Engineer: The target is lactoylglutathione lyase: MVLDHIGFNVSDFPASKAFYLQALAPLGIVVAAEGDGWVMFGRPGKPQFWIGSFGGVPGPIHIAFAADNREKVRQFHEAALAAGGKDNGPPGLREHYHPNYYGAFVIGPDGHNIEAVCHAPPA

The starting nanobody is: QLQLVESGGGLVQAGGSLRLSCTASGSAVLMGWFRQGPGKEREFVAVIQVAWGKTYYVDSVKGRFTISRDNAKNTLYLQMNSLKSEDTAVYYCAAFVGRGGWIKLYWGKGTRVTVSS

Modelled complex:
Amino acid sequence: MVLDHIGFNVSDFPASKAFYLQALAPLGIVVAAEGDGWVMFGRPGKPQFWIGSFGGVPGPIHIAFAADNREKVRQFHEAALAAGGKDNGPPGLREHYHPNYYGAFVIGPDGHNIEAVCHAPPA
Amino acid sequence: QLQLVESGGGLVQAGGSLRLSCTASGSAVLMGWFRQGPGKEREFVAVIQVAWGKTYYVDSVKGRFTISRDNAKNTLYLQMNSLKSEDTAVYYCAAFVGRGGWIKLYWGKGTRVTVSS
């Protein structure tokens, strides 16, 4: 994997933590470490995505998380909307990228475009 | 520009103790230790929140390792007790620095710990 880690500050830490915890759970992304005003997400023992309340917030960004299959993309979208995200593209093929690009998009806290994407063909 | 310099690694027998040190040239919001064992991915060990001194550990080291910081010396410590062969790794000091809305990660060069049975 080319990207090793990413981290940024958020404007409302309790709200952002709650959003990512709920939205990313279907993808098997868990809390690797946490404390007051910060949390690191990833695999157990290997944090790869973290947020904190240590200062100013970056402008809106786009992050796509890998999903194992299309059902996980759908579960991500449902969970992210339930967590208070704004729909930005329902689960489905984006064939203009390539034939098996199956993605879903939600605008999360601080206006960030959060995506889950699966490239594997259906089982 | 943050610089991190580790020391204190070495060869120790199982059941023994070592104390790792990391001197930082500047301040961070979180500081901690990660380790990479032979043939393994780098893993989280412990972190301390600099402002409040609160500490956090991976389960496999709880009760055996203690992270601490000396504010006067700007030095981070990891006291490692009851060492096991699985603790053999290169230990990296890490610092998390907030800048421009991002949280940047800085690494030291690492210090080797070898636990012999």

Where do they meet?

Analyst: The nanobody covers target strands carrying G7, N9, W38, M40 and W50, along with loop residues such as D36, P47 and F54. Both chains are numbered sequentially, with no antibody numbering scheme. Every structure and binding verdict here comes from computation rather than experiment.

Engineer: Binder Y56 rests against target E34, G35 and W38 and hydrogen-bonds to the D36 backbone. What does Y56N do?

Analyst: It is predicted to weaken binding relative to the starting design. The mutant has no reliable pose, so its contacts are unknown. Asparagine is probably too small to cover the surface that the ring does.

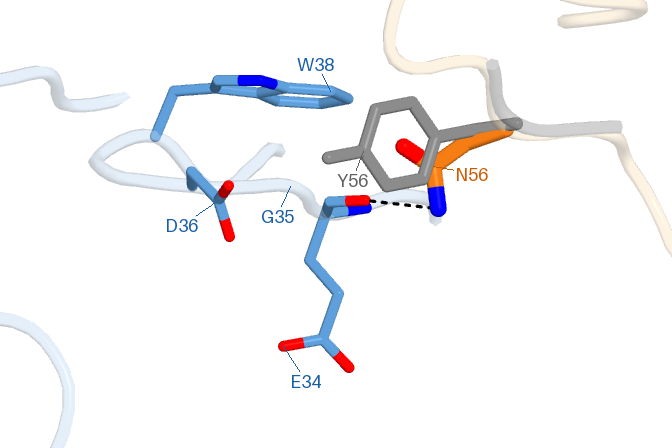
Y56N beside target E34, G35, D36 and W38, with the old side chain gray, the new one orange and target residues blue. The close-ups each come from a single predicted structure, whose polar contacts are dashed; the discussion ignores those that don't recur across predictions.

Engineer: Binder I103 packs against target G7, F8, N9, W50 and F54, and its backbone hydrogen-bonds to G7 and W50. How does I103L fare?

Analyst: The mutant is less likely to bind, by the model, and its placement is uncertain. Leucine has the same volume but branches farther from the backbone, which suggests that shape matters here.

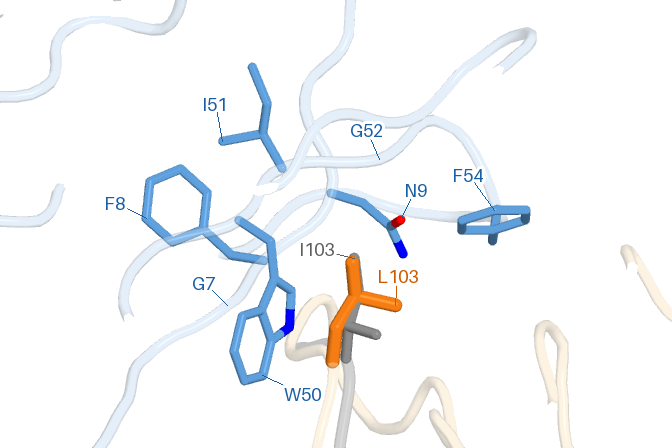
I103L among target G7, F8, N9, W50 and F54.

Engineer: And I103H, at that same spot against target W50 and F54?

Analyst: It is predicted to be strongly deleterious. No dependable pose emerges, but a flat, polar ring is plausibly a poor substitute for a branched hydrocarbon among these aromatic residues.

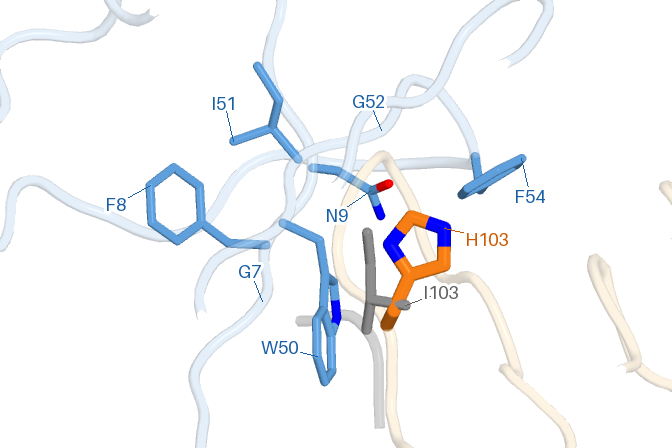
I103H overlaid on the starting pose, with target G7, F8, N9, W50 and F54.

Engineer: Back at binder Y56, which lies along target E34, G35 and W38, what about Y56L?

Analyst: The modelled interface deteriorates sharply, leaving no trustworthy arrangement to inspect. Hydrophobicity alone seems insufficient at this position, which may need a broad aromatic face.

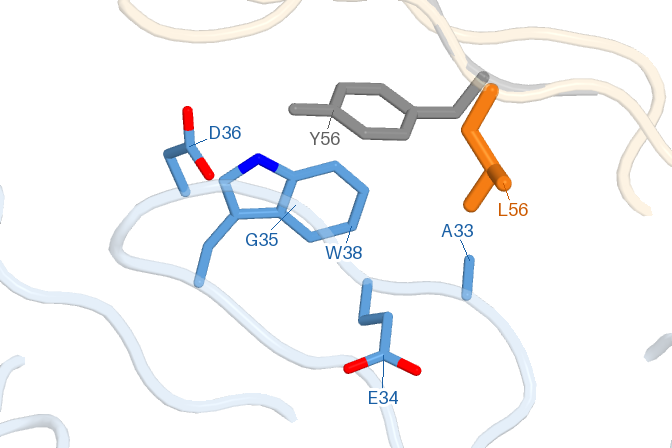
Y56L overlaid on the starting pose, with target E34, G35, D36 and W38.

Engineer: Binder F96 sits against target M40 and W50. What happens with F96H?

Analyst: Binding is predicted to be much weaker, and the mutant cannot be placed with confidence. Histidine keeps a ring, but a smaller, more polar one that probably suits methionine and tryptophan less well.

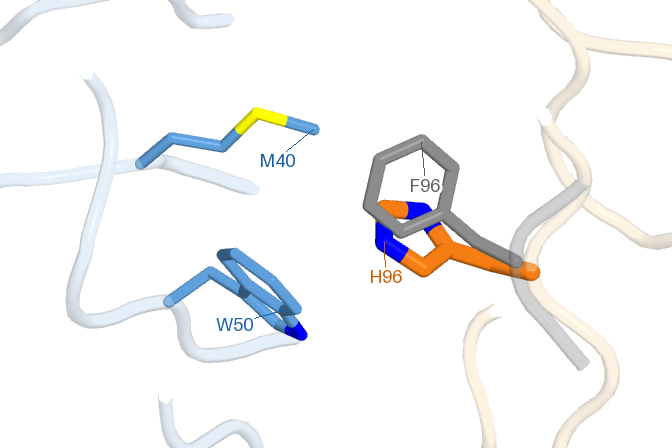
F96H overlaid on the starting pose, with target M40 and W50.

Engineer: Binder G101 makes a backbone-to-backbone hydrogen bond with target N9. What does G101S do?

Analyst: It is predicted to be neutral, so glycine stays. Serine keeps that bond, hydrogen-bonds to the target V57 backbone and touches V57 and P58, while the backbone of binder G100 gains a bond to N9. Extra contacts need not improve a design; here they may only offset the cost of stripping water from polar groups.

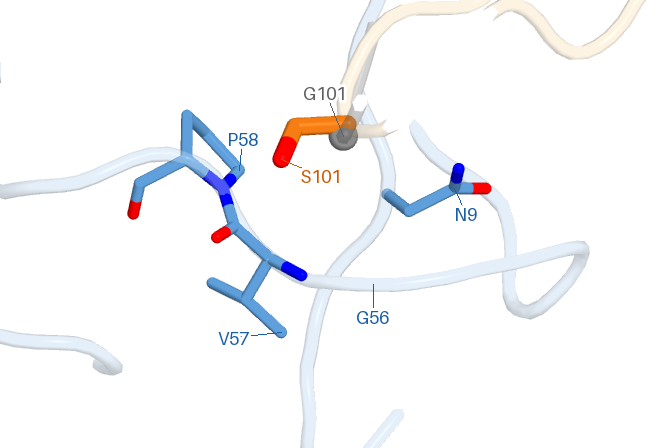
G101S near target N9, G56, V57 and P58.

Engineer: How about F96Y, changing the binder ring that meets target M40 and W50?

Analyst: By the model, this mutant is far less likely to bind, and it has no settled pose. The only addition is a hydroxyl, which may crowd the ring's tip or be buried without a partner.

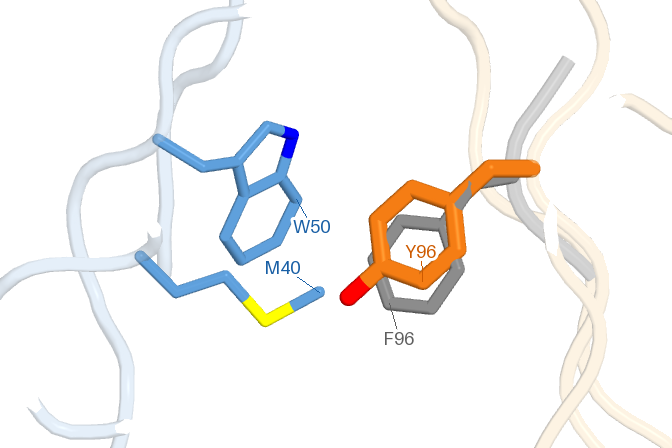
F96Y overlaid on the starting pose, with target M40 and W50.

Engineer: And G101N, where the binder's glycine pairs with the target N9 backbone?

Analyst: That replacement is predicted to be deleterious, with no reliable geometry to explain why. Since serine is tolerated, there may be room for a small side chain but not for an amide.

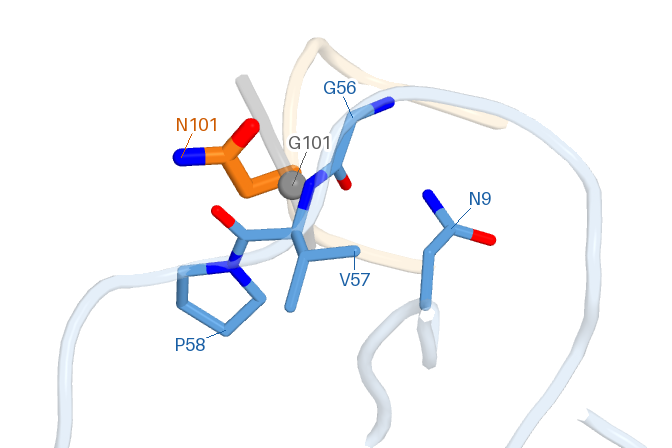
G101N near target N9, G56, V57 and P58.

Engineer: Binder L30 leans on target W38 and F54. What follows from L30E?

Analyst: Predicted binding weakens greatly. The mutant's position is unresolved, but a carboxylate would probably lose water against those aromatic rings and get little in return.

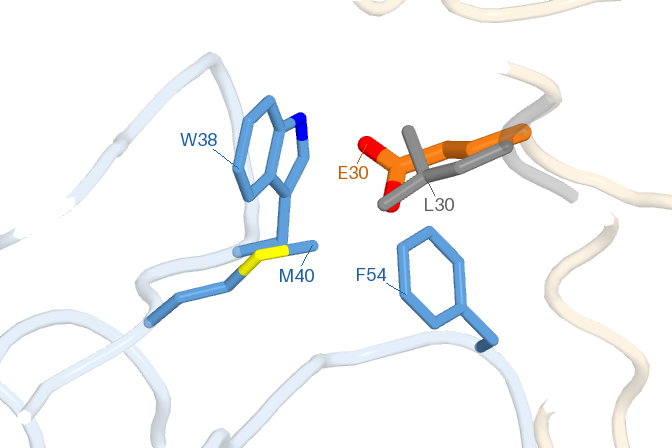
L30E overlaid on the starting pose, with target W38, M40 and F54.

Engineer: Binder W52 has no consistent contact with the target. What does W52K do?

Analyst: The modelled interface improves greatly, and this mutant becomes the current lead. K52 only grazes target D36. A positive charge near that acid may help, as may removing a bulky ring, but so light a contact does not explain the size of the gain.

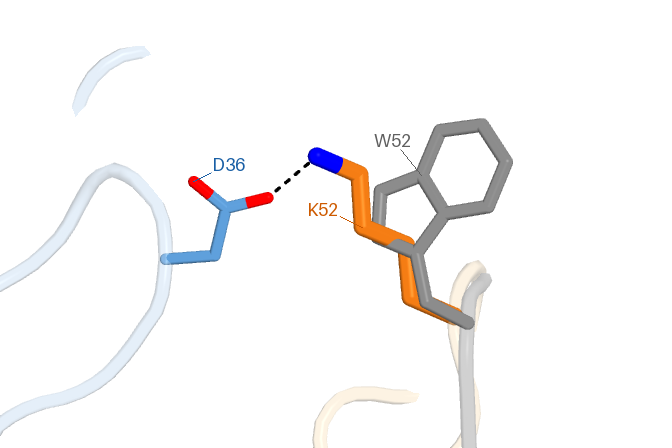
W52K near target D36.

Engineer: On that lead, binder Q49 hydrogen-bonds to the target D36 backbone. How does Q49W compare?

Analyst: It is predicted to weaken binding. Tryptophan lies against target G37, W38 and F54 but gives up the hydrogen bond. Its bulk may be awkward to accommodate, despite the added packing.

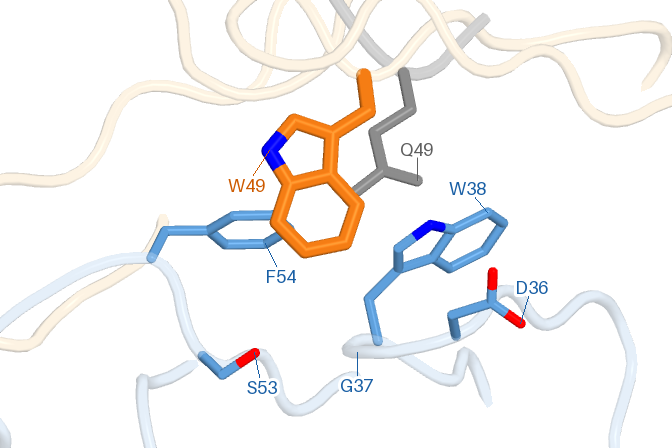
Q49W among target D36, G37, W38 and F54.

Engineer: What about F96V, at the binder's contact with target M40 and W50?

Analyst: The modelled interface deteriorates badly. Valine reaches W50 but not M40. Elsewhere, binder I103 loses its backbone bond to W50, and binder F44 stops packing against target G45. A short side chain probably leaves a gap that unsettles other contacts.

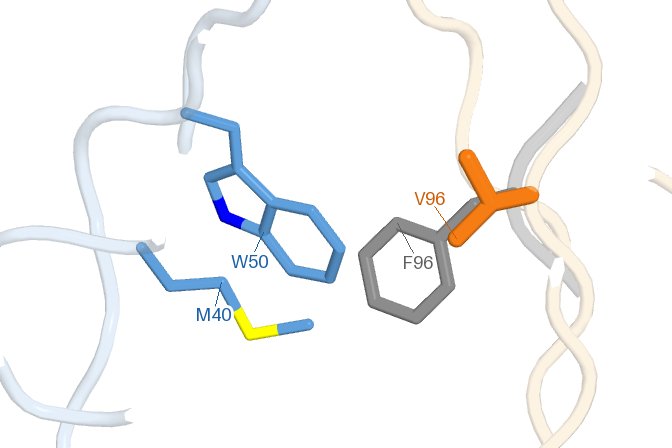
F96V beside target M40 and W50.

Engineer: In the current lead, binder I103 touches target G7, F8, N9, W50, I51 and F54. How does I103L do with K52 present?

Analyst: It is again predicted to be deleterious. Leucine keeps the same packing partners and backbone bonds, so the contacts do not account for the loss. Isoleucine's branching near the backbone may better favor the extended shape that pairs with the target strand.

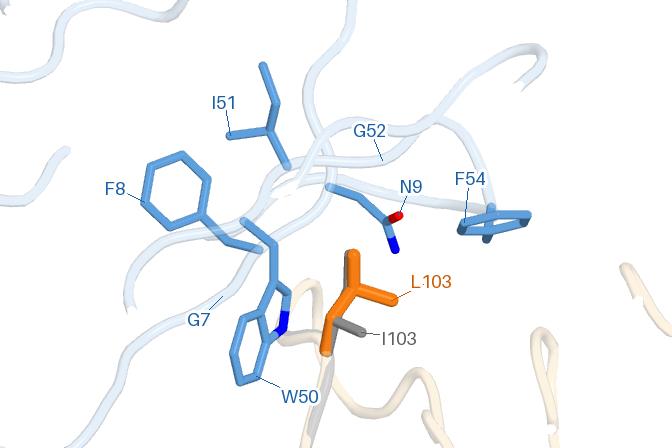
I103L among target G7, F8, N9, W50, I51 and F54.

Engineer: And F96W, where the binder's phenylalanine covers target M40 and W50?

Analyst: It is predicted to strengthen binding, making W52K/F96W the current lead. Tryptophan keeps both partners, binder Q49 gains a hydrogen bond to target W38, and binder W107 now meets target H5. The broader, mostly nonpolar ring likely fills this space better, without tyrosine's projecting hydroxyl.

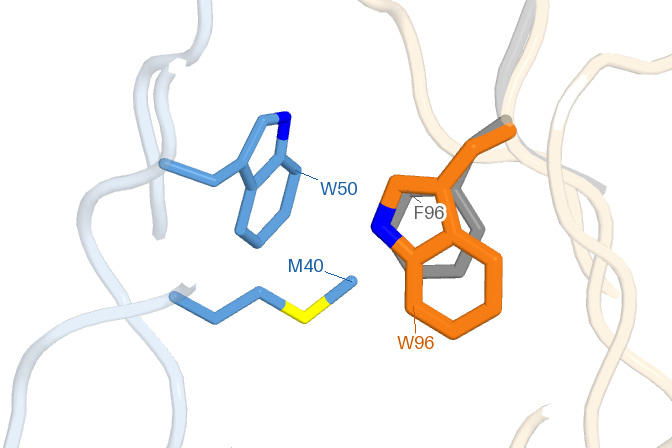
F96W beside target M40 and W50.

Engineer: Binder Q49 now touches target D36 and W38, hydrogen-bonding to W38 and the D36 backbone. What does Q49D do?

Analyst: Predicted binding is about unchanged, and glutamine stays. The shorter aspartate only brushes those residues, which suggests that glutamine's hydrogen bonds contribute little on balance.

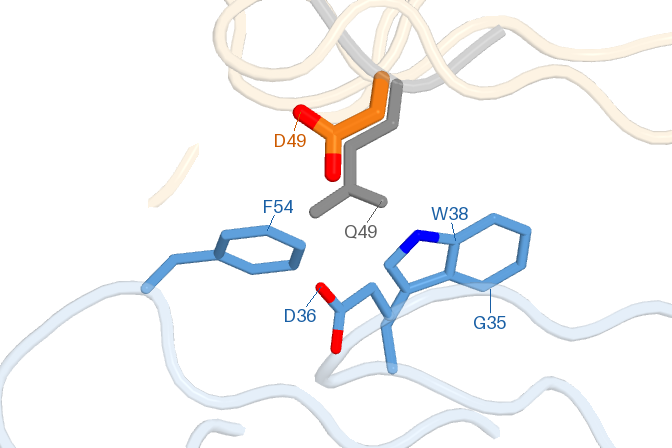
Q49D near target G35, D36, W38 and F54.

Engineer: Binder G98 makes no persistent contact with the target. How does G98S fare?

Analyst: The replacement is predicted to be beneficial, so the current lead becomes W52K/F96W/G98S. Serine hydrogen-bonds to target N9, although binder W107 loses touch with target H5. The new bond is a likely reason, and replacing glycine may also steady the binder's loop.

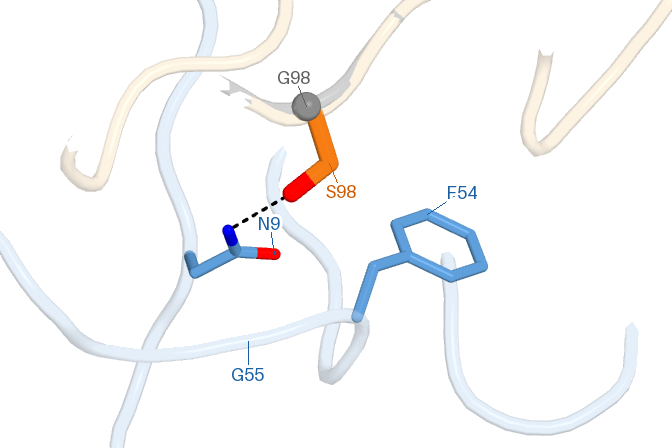
G98S near target N9, F54 and G55.

Engineer: With S98 in place, binder Q49 still bonds to target D36 and W38. What is the result of Q49D here?

Analyst: Once more it is predicted to be neutral and is not kept. Aspartate makes only glancing contact with both, and binder E41 loses its salt bridge to target K46. Neither change appears decisive.

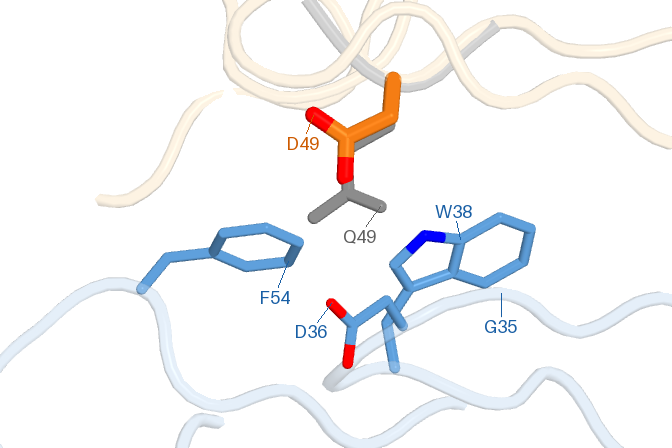
Q49D beside target G35, D36, W38 and F54.

Engineer: In the current lead, binder Y56 lies along target A32, A33 and E34. What about Y56W?

Analyst: The mutant is about as likely to bind, by the model, so tyrosine remains. Tryptophan covers the same residues. Taken with the asparagine and leucine mutants of the starting design, this suggests that a large aromatic ring matters more than tyrosine's hydroxyl.

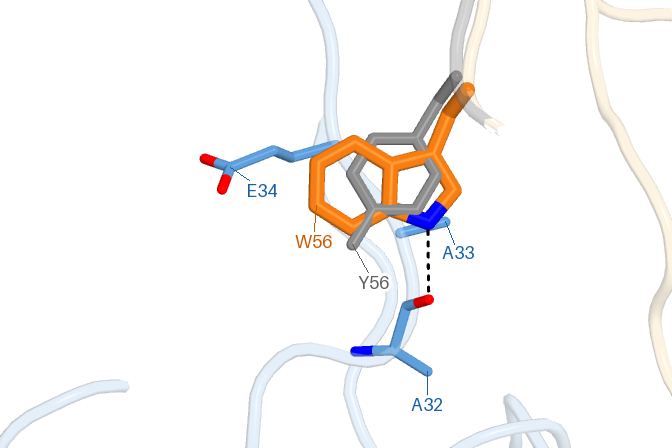
Y56W along target A32, A33 and E34.

Engineer: Binder L30 still rests on target W38 and F54. What does L30R do?

Analyst: It is predicted to weaken binding severely. Arginine touches W38 and M40 but leaves F54, which binder S98 now contacts. With both charges disfavored at this position, the patch appears to need a nonpolar partner.

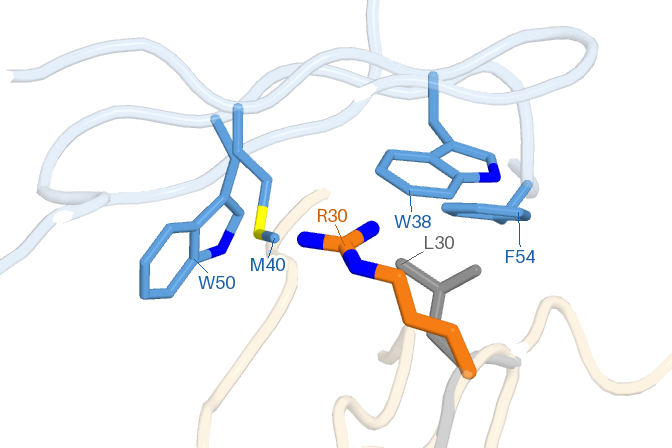
L30R among target W38, M40, W50 and F54.

Engineer: Which design ranks highest overall?

Analyst: W52K/F96W/G98S, which has a confidently modelled interface and is predicted to be far more likely to bind than the start. Its sequence is: QLQLVESGGGLVQAGGSLRLSCTASGSAVLMGWFRQGPGKEREFVAVIQVAKGKTYYVDSVKGRFTISRDNAKNTLYLQMNSLKSEDTAVYYCAAWVSRGGWIKLYWGKGTRVTVSS

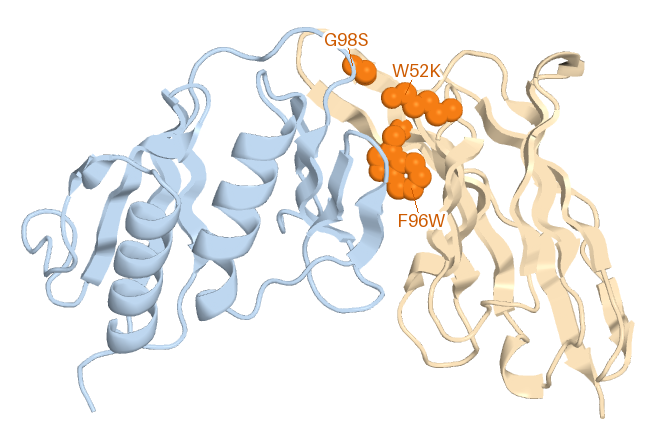
The whole final complex, with the target pale blue, the binder pale orange and the side chains that differ from the start as orange spheres.

Engineer: What does this target want from a binder?

Analyst: The predictions favor a closely fitted nonpolar core: binder L30 on target W38 and F54, tryptophan ahead of phenylalanine at binder 96 on target M40 and W50, and isoleucine at binder 103, its backbone paired with target G7. Binder 56 does best with a large aromatic ring, either tyrosine or tryptophan.

Around that core, they favor serine at binder 98, bonding to target N9, and lysine at binder 52, which forms a salt bridge with target D36 in the final model. Binder 101 accepts glycine or serine, and binder 49 glutamine or aspartate. Binder E41, F44, W102 and L105 also contact the target, but no mutant tests their importance.

The predictions argue against charge at binder 30, tryptophan at 49, asparagine or leucine at 56, histidine, tyrosine or valine at 96, asparagine at 101, and histidine or even leucine at 103.